# Side-chain substitutions in a nanobody against a DUF5615 domain-containing protein

The site on this DUF5615 domain-containing protein from Haliscomenobacteraceae poses a problem of mixed chemistry. A helical stretch sets leucine, isoleucine and alanine among asparagine, aspartate, histidine and glutamine, and nearby strands add phenylalanine rings. A binder has to cover the nonpolar surface while leaving the polar groups with either water or a hydrogen-bond partner.

Target sequence: MSDIQFYLDEHIPKAVAKGLKQRGIEVFTCVELNSLGFSDVQHLTLAQQNMWVMVTQDNDFLILHAQGFQHTGIVFVTRPLNIGEFIHGLLLVHEILSNEEMIGHVEFL

Starting nanobody (VHH): QVQLQESGGGLVQAGGSLRLSCAASGNTSSIYMYGWYRQAPGKEREFVAAIFRNGDTYYADSVKGRFTISRDNAKNTVYLQMNSLKPEDTAVYYCASENLQYWGQGTQVTVSS

This is the structural model for those sequences.
């Protein structure tokens, strides 16, 4: 029942956020939240506090996961994706996985 | 389905060296990160080192400079070279993938004074 809400890393193109929002998916960006200067811990903490799934390509978030950081989901991008690949991958995650299933989980694109 | 098997543990005197191996089998092409963890008696399991698909490595501060993680993709094996061992390194050592569901049985490392 709980739909995934995404929190996008600052390096993810704005067009990805726009495309997901146009398709009815809740997406938040660092620009919108004025969080561009946050450390990796601050970003993941913000996502956790709001039950958002962090979308990133930065290995530091995987290290936080491995060190036992309690998070509400990470989608990790393993390679450069164009806009369409990004949107399609996140749409699939949203369709297949619930917010509850993402708690403590890392999903790869 | 990924299976992980640790080996190479043993008894060693302080200052000594050991090399641990983690042999992976099954659907190993899906693994992005391998990690080594350890658990001493009465303590929680703690992160030791990681190696990523792209070759990047990361180390816990307590082992940085003494331990080296590496991998042989042809053999689907990850290694932990442990040098300058201390009694505090005594633990059962485990390897795991990033999803933390695929653990080996562990291999005991005992460092005596």
């Amino acid at each position: 029942m709980s739909d995934i809400q995404f929190y996008l890393d600052e390096h993810i193109p704005k067009a990805v956020a726009k495309g997901l929002k146009q398709r009815g998916i809740e997406v938040f960006t660092c620009v919108e939240l004025n969080s561009l200067g946050f450390s990796d811990v601050q970003h993941l903490t913000l996502a956790q506090q709001n039950m958002w799934v962090m979308v990133t390509q930065d290995n530091d978030f995987l290290i936080l996961h491995a060190q036992g950081f309690q998070h509400t989901g990470i989608v990790f991008v393993t390679r450069p994706l164009n806009i369409g690949e990004f949107i399609h991958g996140l749409l699939l995650v949203h369709e297949i996985l619930s917010n509850e299933e993402m708690i403590g989980h890392v999903e790869f694109l | 389905q990924v299976q992980l098997q640790e080996s190479g543990g043993g008894l060693v005197q302080a200052g000594g060296s050991l090399r641990l191996s983690c042999a992976a089998s099954g659907n190993t092409s899906s693994i992005y990160m391998y990690g080594w963890y350890r658990q001493a008696p009465g303590k929680e399991r703690e992160f030791v080192a990681a190696i990523f698909r792209n070759g990047d490595t990361y180390y816990a501060d307590s082992v940085k400079g003494r331990f080296t993680i590496s991998r042989d993709n042809a053999k689907n094996t990850v290694y932990l070279q442990m040098n300058s061992l201390k009694p505090e390194d005594t633990a059962v050592y485990y390897c795991a993938s990033e999803n933390l569901q695929y653990w080996g049985q562990g291999t005991q490392v005992t460092v005596s004074s």

All structures and changes in binding here are computed predictions, not laboratory measurements. Residues are numbered sequentially along each chain, not by an antibody scheme. Every substitution is in the binder, and each mutant is compared with the parent sequence, the best design up to that point.

## Tyr58Leu

Binder Tyr58, in CDR2, rests against target Ile63. With leucine in its place, the nanobody is likely a far poorer binder than the parent sequence.

The mutant has no reliable predicted pose, so its contacts cannot be read. Leucine is chemically compatible with isoleucine, but it may lack the reach and flat face of the ring.

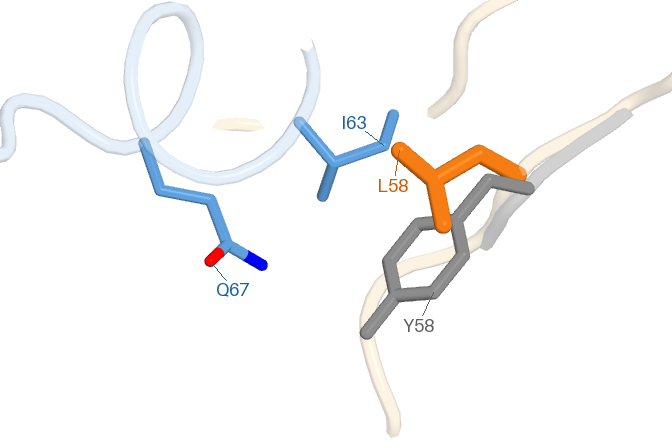
Tyr58Leu laid onto the parent's pose near target Ile63 and Gln67, with the old side chain gray, the new one orange and target residues blue. Dashes in these pictures mark polar contacts in a single prediction; the discussion ignores those that don't recur across predictions.

## Met33Ile

Binder Met33, in CDR1, only grazes target Leu62 and Ala66. Substituting isoleucine is predicted to destabilize the complex severely.

No trustworthy arrangement of the chains emerges. Both side chains are hydrophobic, so shape is the likelier cause: isoleucine branches next to the backbone, whereas methionine is slender and flexible.

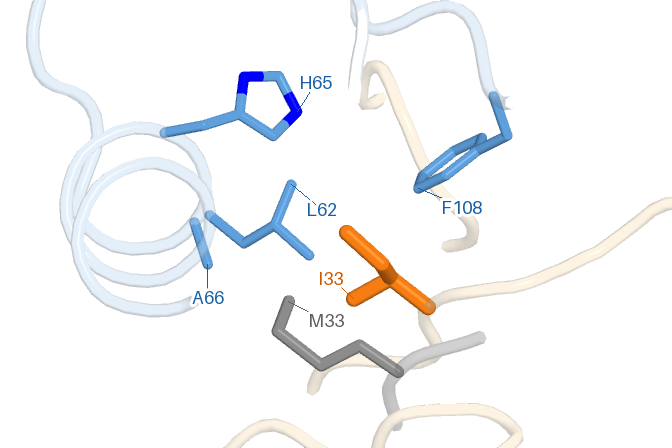
Met33Ile with target Leu62, His65, Ala66 and Phe108.

## Glu98Trp

Binder Glu98, in CDR3, hydrogen-bonds through its backbone to target His65 and lies against target Phe108. The tryptophan mutant's predicted affinity is much lower than that of the parent sequence.

Its placement on the target is uncertain. An indole could in principle stack on phenylalanine, but it may be too bulky for this position.

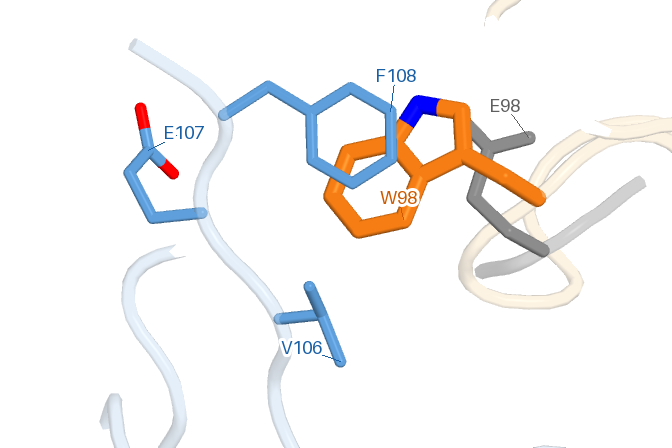
Glu98Trp with target Val106, Glu107 and Phe108.

## Met33Val

Valine now replaces binder Met33 and its light contact with target Leu62 and Ala66. According to the prediction, this likely diminishes binding a great deal.

Val33 makes no consistent target contact. Binder Tyr32 trades target Phe108 for packing on Asn59, binder Tyr37 leaves target Ala66, and binder Glu98 loses its bond to target His65. A new hydrogen bond from binder Tyr58 to target Asp60 and packing of binder Asn99 on target Phe108 do not compensate. Methionine may help position its neighbours in a way that neither β-branched residue can.

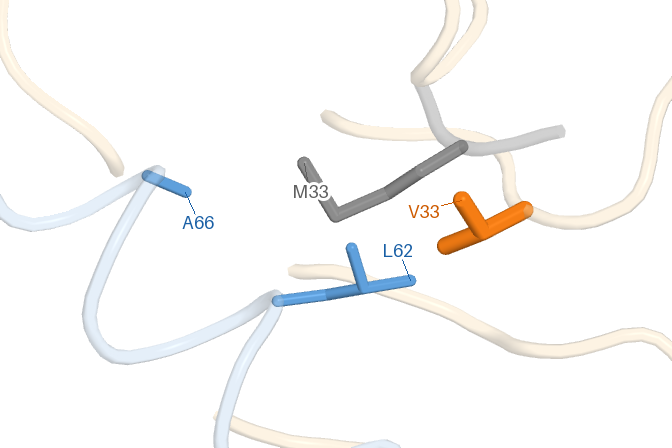
Met33Val with target Leu62 and Ala66.

## Asp56Leu

Binder Asp56, in CDR2, makes only glancing contact with target Asn59. With leucine there, the modelled grip on the target is tighter than before, and this mutant becomes the parent sequence.

Leu56 packs against target Asn59 and Ile63. Binder Met33 settles on target Ala66, binder Tyr37 hydrogen-bonds to that alanine's backbone, and binder Asn54 bonds to target Asn59. That asparagine loses its bond to binder Tyr32 and its contact with binder Phe52. A nonpolar side chain probably covers target Ile63 better than a short carboxylate, which is costly to strip of water.

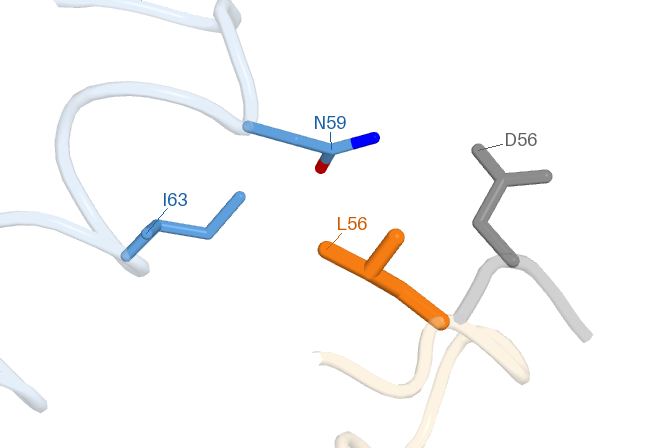
Asp56Leu with target Asn59 and Ile63.

## Phe52Val

In the Leu56 parent sequence, binder Phe52 of CDR2 sits against target Leu62. Valine here likely makes a much poorer binder.

The prediction does not settle on a dependable pose. Removing the ring plausibly leaves a gap over the target helix that valine is too short to fill.

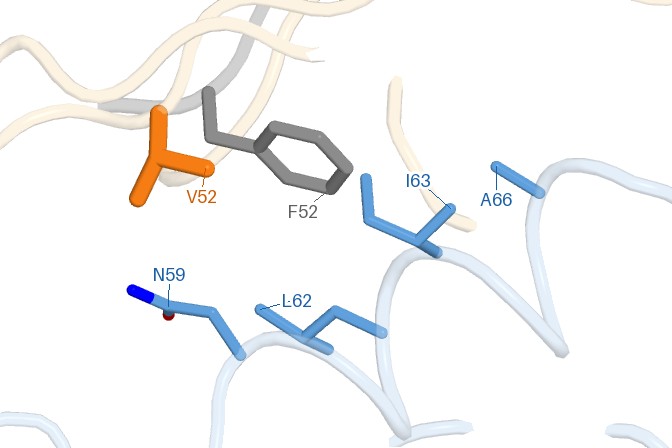
Phe52Val with target Asn59, Leu62, Ile63 and Ala66.

## Leu100Val

Binder Leu100, in CDR3, leans on target His65. Shortening it to valine strongly destabilizes the modelled complex.

Val100 keeps no regular contact with the target. Its neighbour, binder Asn99, now packs against target His105 and hydrogen-bonds to it and to the backbone of target Val106. These additions apparently cannot replace leucine's reach to His65.

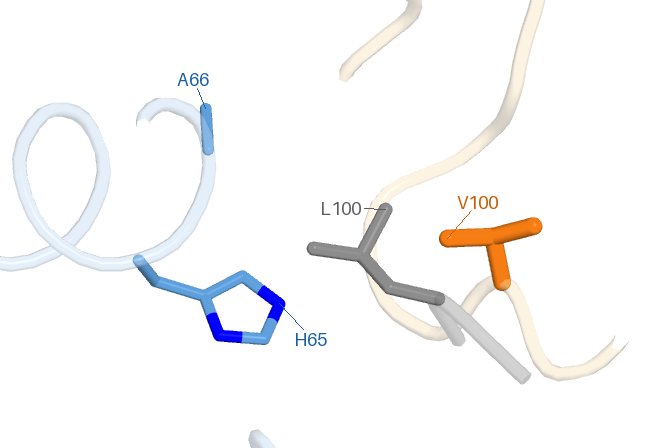
Leu100Val with target His65 and Ala66.

## Tyr58Leu alongside Leu56

Binder Tyr58 still touches target Ile63, which binder Leu56 now also contacts. On this background, Tyr58Leu gives a far lower predicted affinity than the parent sequence.

Again the pose is unresolved. The same result on both backgrounds suggests that nearby aliphatic packing does not make the tyrosine dispensable.

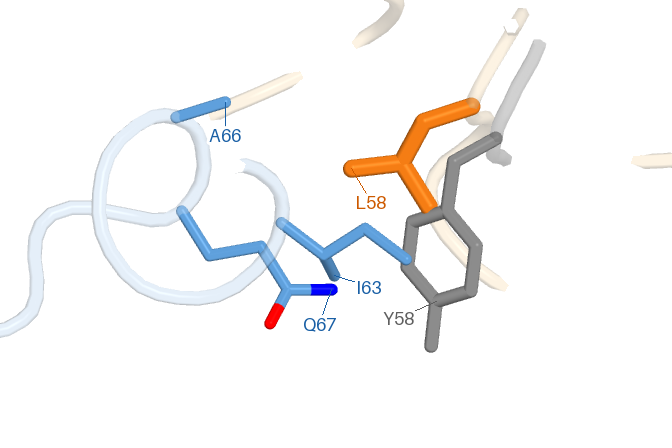
Tyr58Leu with target Ile63, Ala66 and Gln67.

## Leu100Pro

Proline replaces binder Leu100, the side chain lying against target His65. By the computation, binding likely diminishes sharply.

The mutant cannot be placed with confidence. Like valine, proline lacks leucine's reach, and it also restricts the backbone and removes an amide hydrogen, which may distort CDR3.

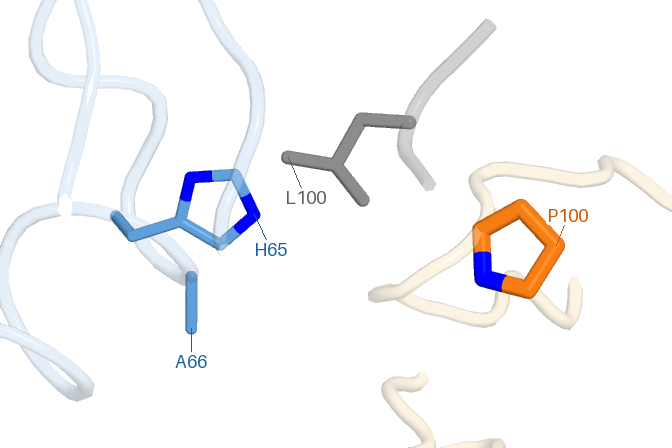
Leu100Pro laid onto the parent's pose near target His65 and Ala66.

## Leu56Tyr

Binder Leu56 covers target Asn59 and Ile63. The tyrosine mutant is predicted to hold the target more tightly, and it is carried forward as the parent sequence.

Tyr56 keeps the same partners. Binder Met33 gains packing on target Leu62, binder Phe52 regains target Asn59, and binder Leu100 reaches target Ala66, while the bond from binder Asn54 to target Asn59 disappears. The broad ring may seat the whole binding face more snugly, with its hydroxyl tolerating the polar surroundings.

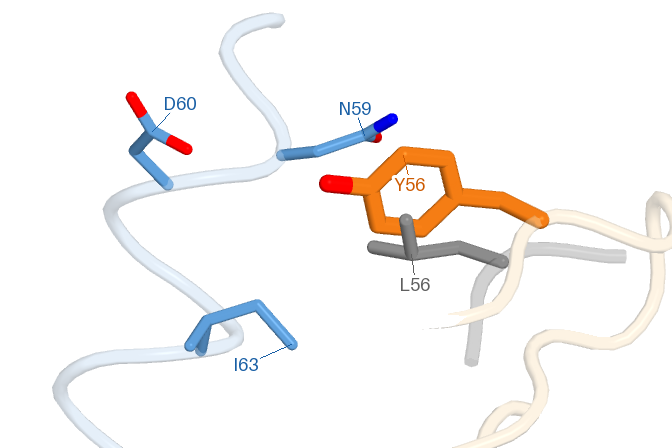
Leu56Tyr with target Asn59, Asp60 and Ile63.

## Tyr56Arg

Arginine takes the place of binder Tyr56, which lies over target Asn59 and Ile63, near target Asp60. The result is likely a far poorer binder than the parent sequence.

No credible pose appears, so there is no evidence of a salt bridge to the aspartate. Both charged residues seen at position 56 fare worse than tyrosine, which suggests that neutral packing surface matters more here than charge.

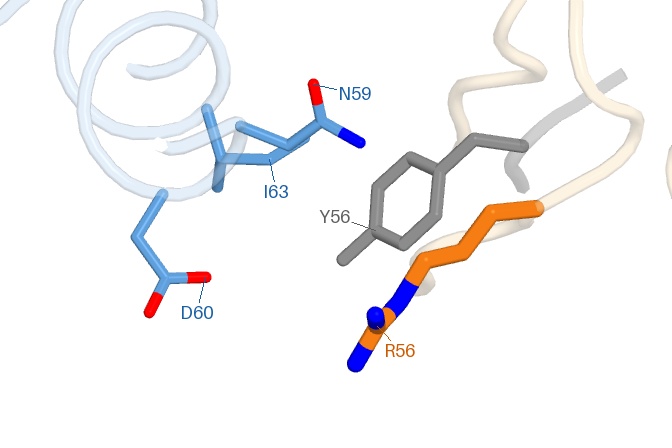
Tyr56Arg with target Asn59, Asp60 and Ile63.

## Glu98His

In the Tyr56 parent sequence, binder Glu98 retains its backbone bond to target His65 and its contact with target Phe108. Histidine here is expected to destabilize the complex greatly.

The binding geometry is too uncertain to interpret. Histidine is much smaller than tryptophan, so bulk alone seems an incomplete explanation, and the loss of charge or flexibility may count too.

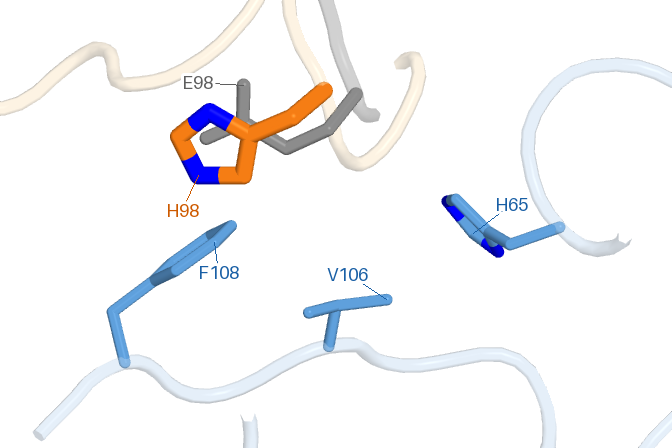
Glu98His with target His65, Val106 and Phe108.

## Glu98Gln

Glutamine keeps the approximate shape of binder Glu98, beside target His65 and Phe108, but turns its carboxylate into a neutral amide. Computed affinity is far lower than for the parent sequence.

Gln98 preserves both the backbone bond and the packing, so its own contacts do not explain the drop. Binder Leu100, however, leaves target His65 and Ala66, and binder Asn99 bonds to the backbone of target Val106. The carboxylate, missing from every replacement so far, may help hold CDR3 in shape.

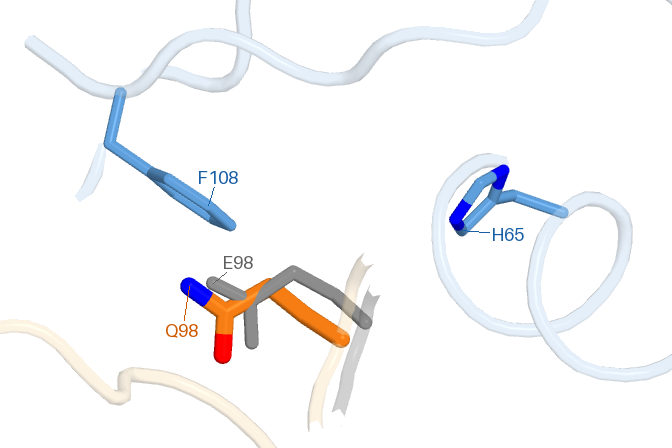
Glu98Gln with target His65 and Phe108.

## Met33Leu

Binder Met33 now packs against both target Leu62 and Ala66. The prediction is that leucine likely diminishes binding, a clear loss though not a drastic one.

Leu33 keeps both contacts, but binder Leu100 again leaves target His65 and Ala66 as binder Asn99 bonds to the target Val106 backbone. Leucine branches farther out than isoleucine or valine and may mimic methionine better, although those mutants came from a different parent sequence.

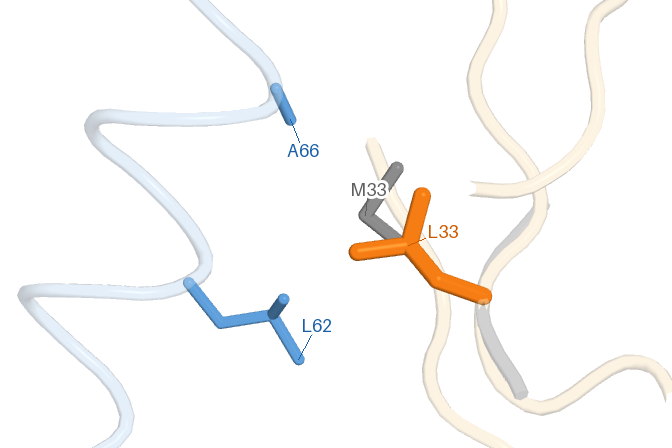
Met33Leu with target Leu62 and Ala66.

## Tyr32Asn

Binder Tyr32, in CDR1, nestles among target Leu62, Phe76, Thr78 and Phe108. With asparagine there, the predicted grip is far looser than before.

The pose shifts. Asn32 bonds to the backbone of target Val106 and touches target Phe108, as binder Phe52 and Asn54 also move onto that ring, and binder Glu98 bonds to target His105. Binder Met33, Tyr37 and Phe52 lose target Leu62, Ala66 and Asn59, respectively. The tyrosine probably anchors the binder on a hydrophobic patch that a small amide cannot cover.

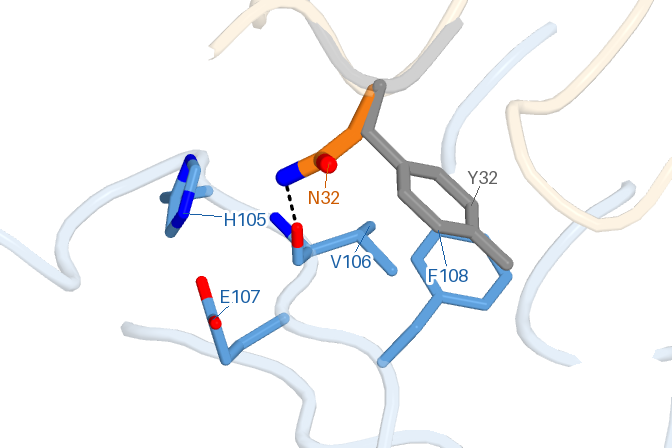
Tyr32Asn, with the old binder laid onto the new pose, beside target His105, Val106, Glu107 and Phe108.

## Glu98Tyr

Tyrosine replaces binder Glu98 where it meets target His65 and Phe108. The substitution heavily destabilizes the computed complex.

There is no reliable pose to inspect. The ring may fit poorly, but the loss of the carboxylate is what this mutant shares with the tryptophan, histidine and glutamine mutants.

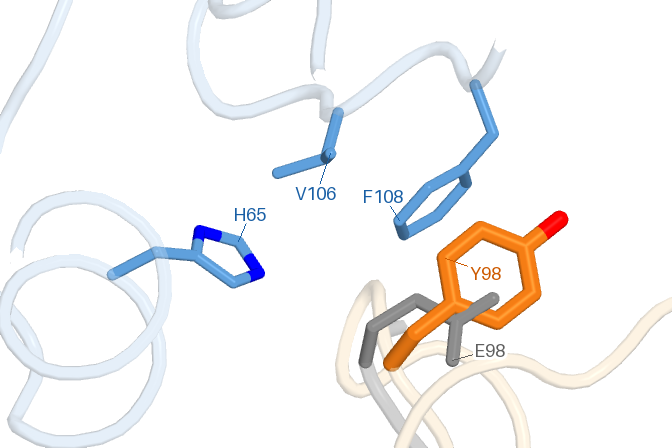
Glu98Tyr with target His65, Val106 and Phe108.

## Ser30Gly

Binder Ser30, in CDR1, has no persistent contact with the target. Glycine leaves the predicted stability of the complex about unchanged, and the parent sequence keeps its serine.

Gly30 does not engage the target either, which probably explains why the change matters so little.

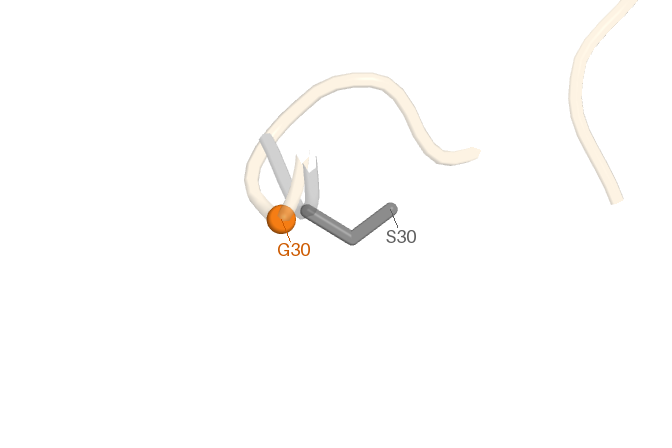
Ser30Gly, with no target residue close enough to be drawn.

## The resulting design

The best design differs from the start only by Asp56Tyr, reached by way of leucine. It is predicted to bind far better than the starting nanobody, and its interface is modelled with confidence.

Final sequence: QVQLQESGGGLVQAGGSLRLSCAASGNTSSIYMYGWYRQAPGKEREFVAAIFRNGYTYYADSVKGRFTISRDNAKNTVYLQMNSLKPEDTAVYYCASENLQYWGQGTQVTVSS

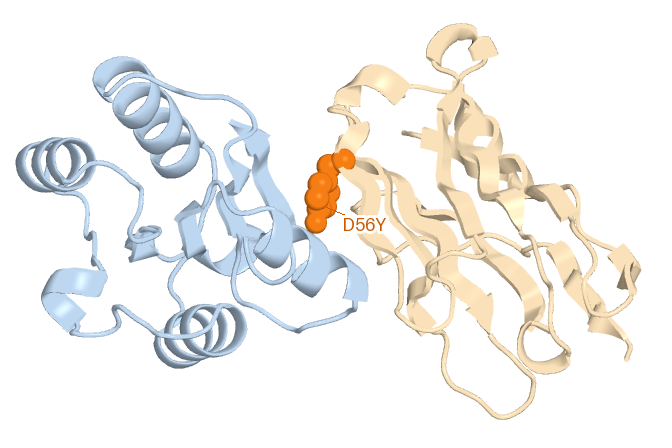
The whole final complex, with the target pale blue, the binder pale orange and the Asp56Tyr side chain as orange spheres.

## What this target wants from a binder

The predictions favor broad, largely aromatic coverage of the target helix. At binder position 56, over target Asn59 and Ile63, they prefer a large neutral side chain, with tyrosine ahead of leucine. They also favor rings at binder Tyr58, on target Ile63, at binder Phe52, across target Asn59, Leu62 and Ile63, and at binder Tyr32, which spans target Leu62, Phe76, Thr78 and Phe108. In the binder framework, Tyr37 meets target Ala66 and Phe47 meets target Ala66 and Gln67, though neither is tested by substitution.

Around target Leu62, His65 and Ala66, the preference is for unbranched methionine at binder position 33 and the full reach of leucine at 100. Binder position 98 favors glutamate, possibly for its effect on loop shape, since its hydrogen bond to target His65 comes from the backbone.

The predictions argue against shrinking the aromatic side chains, placing a charge at 56, branching at 33, using valine or proline at 100, or replacing the carboxylate at 98. New hydrogen bonds to target His105 or Val106 appear only in mutants predicted to bind worse, so they look like a poor exchange for close packing on the helix.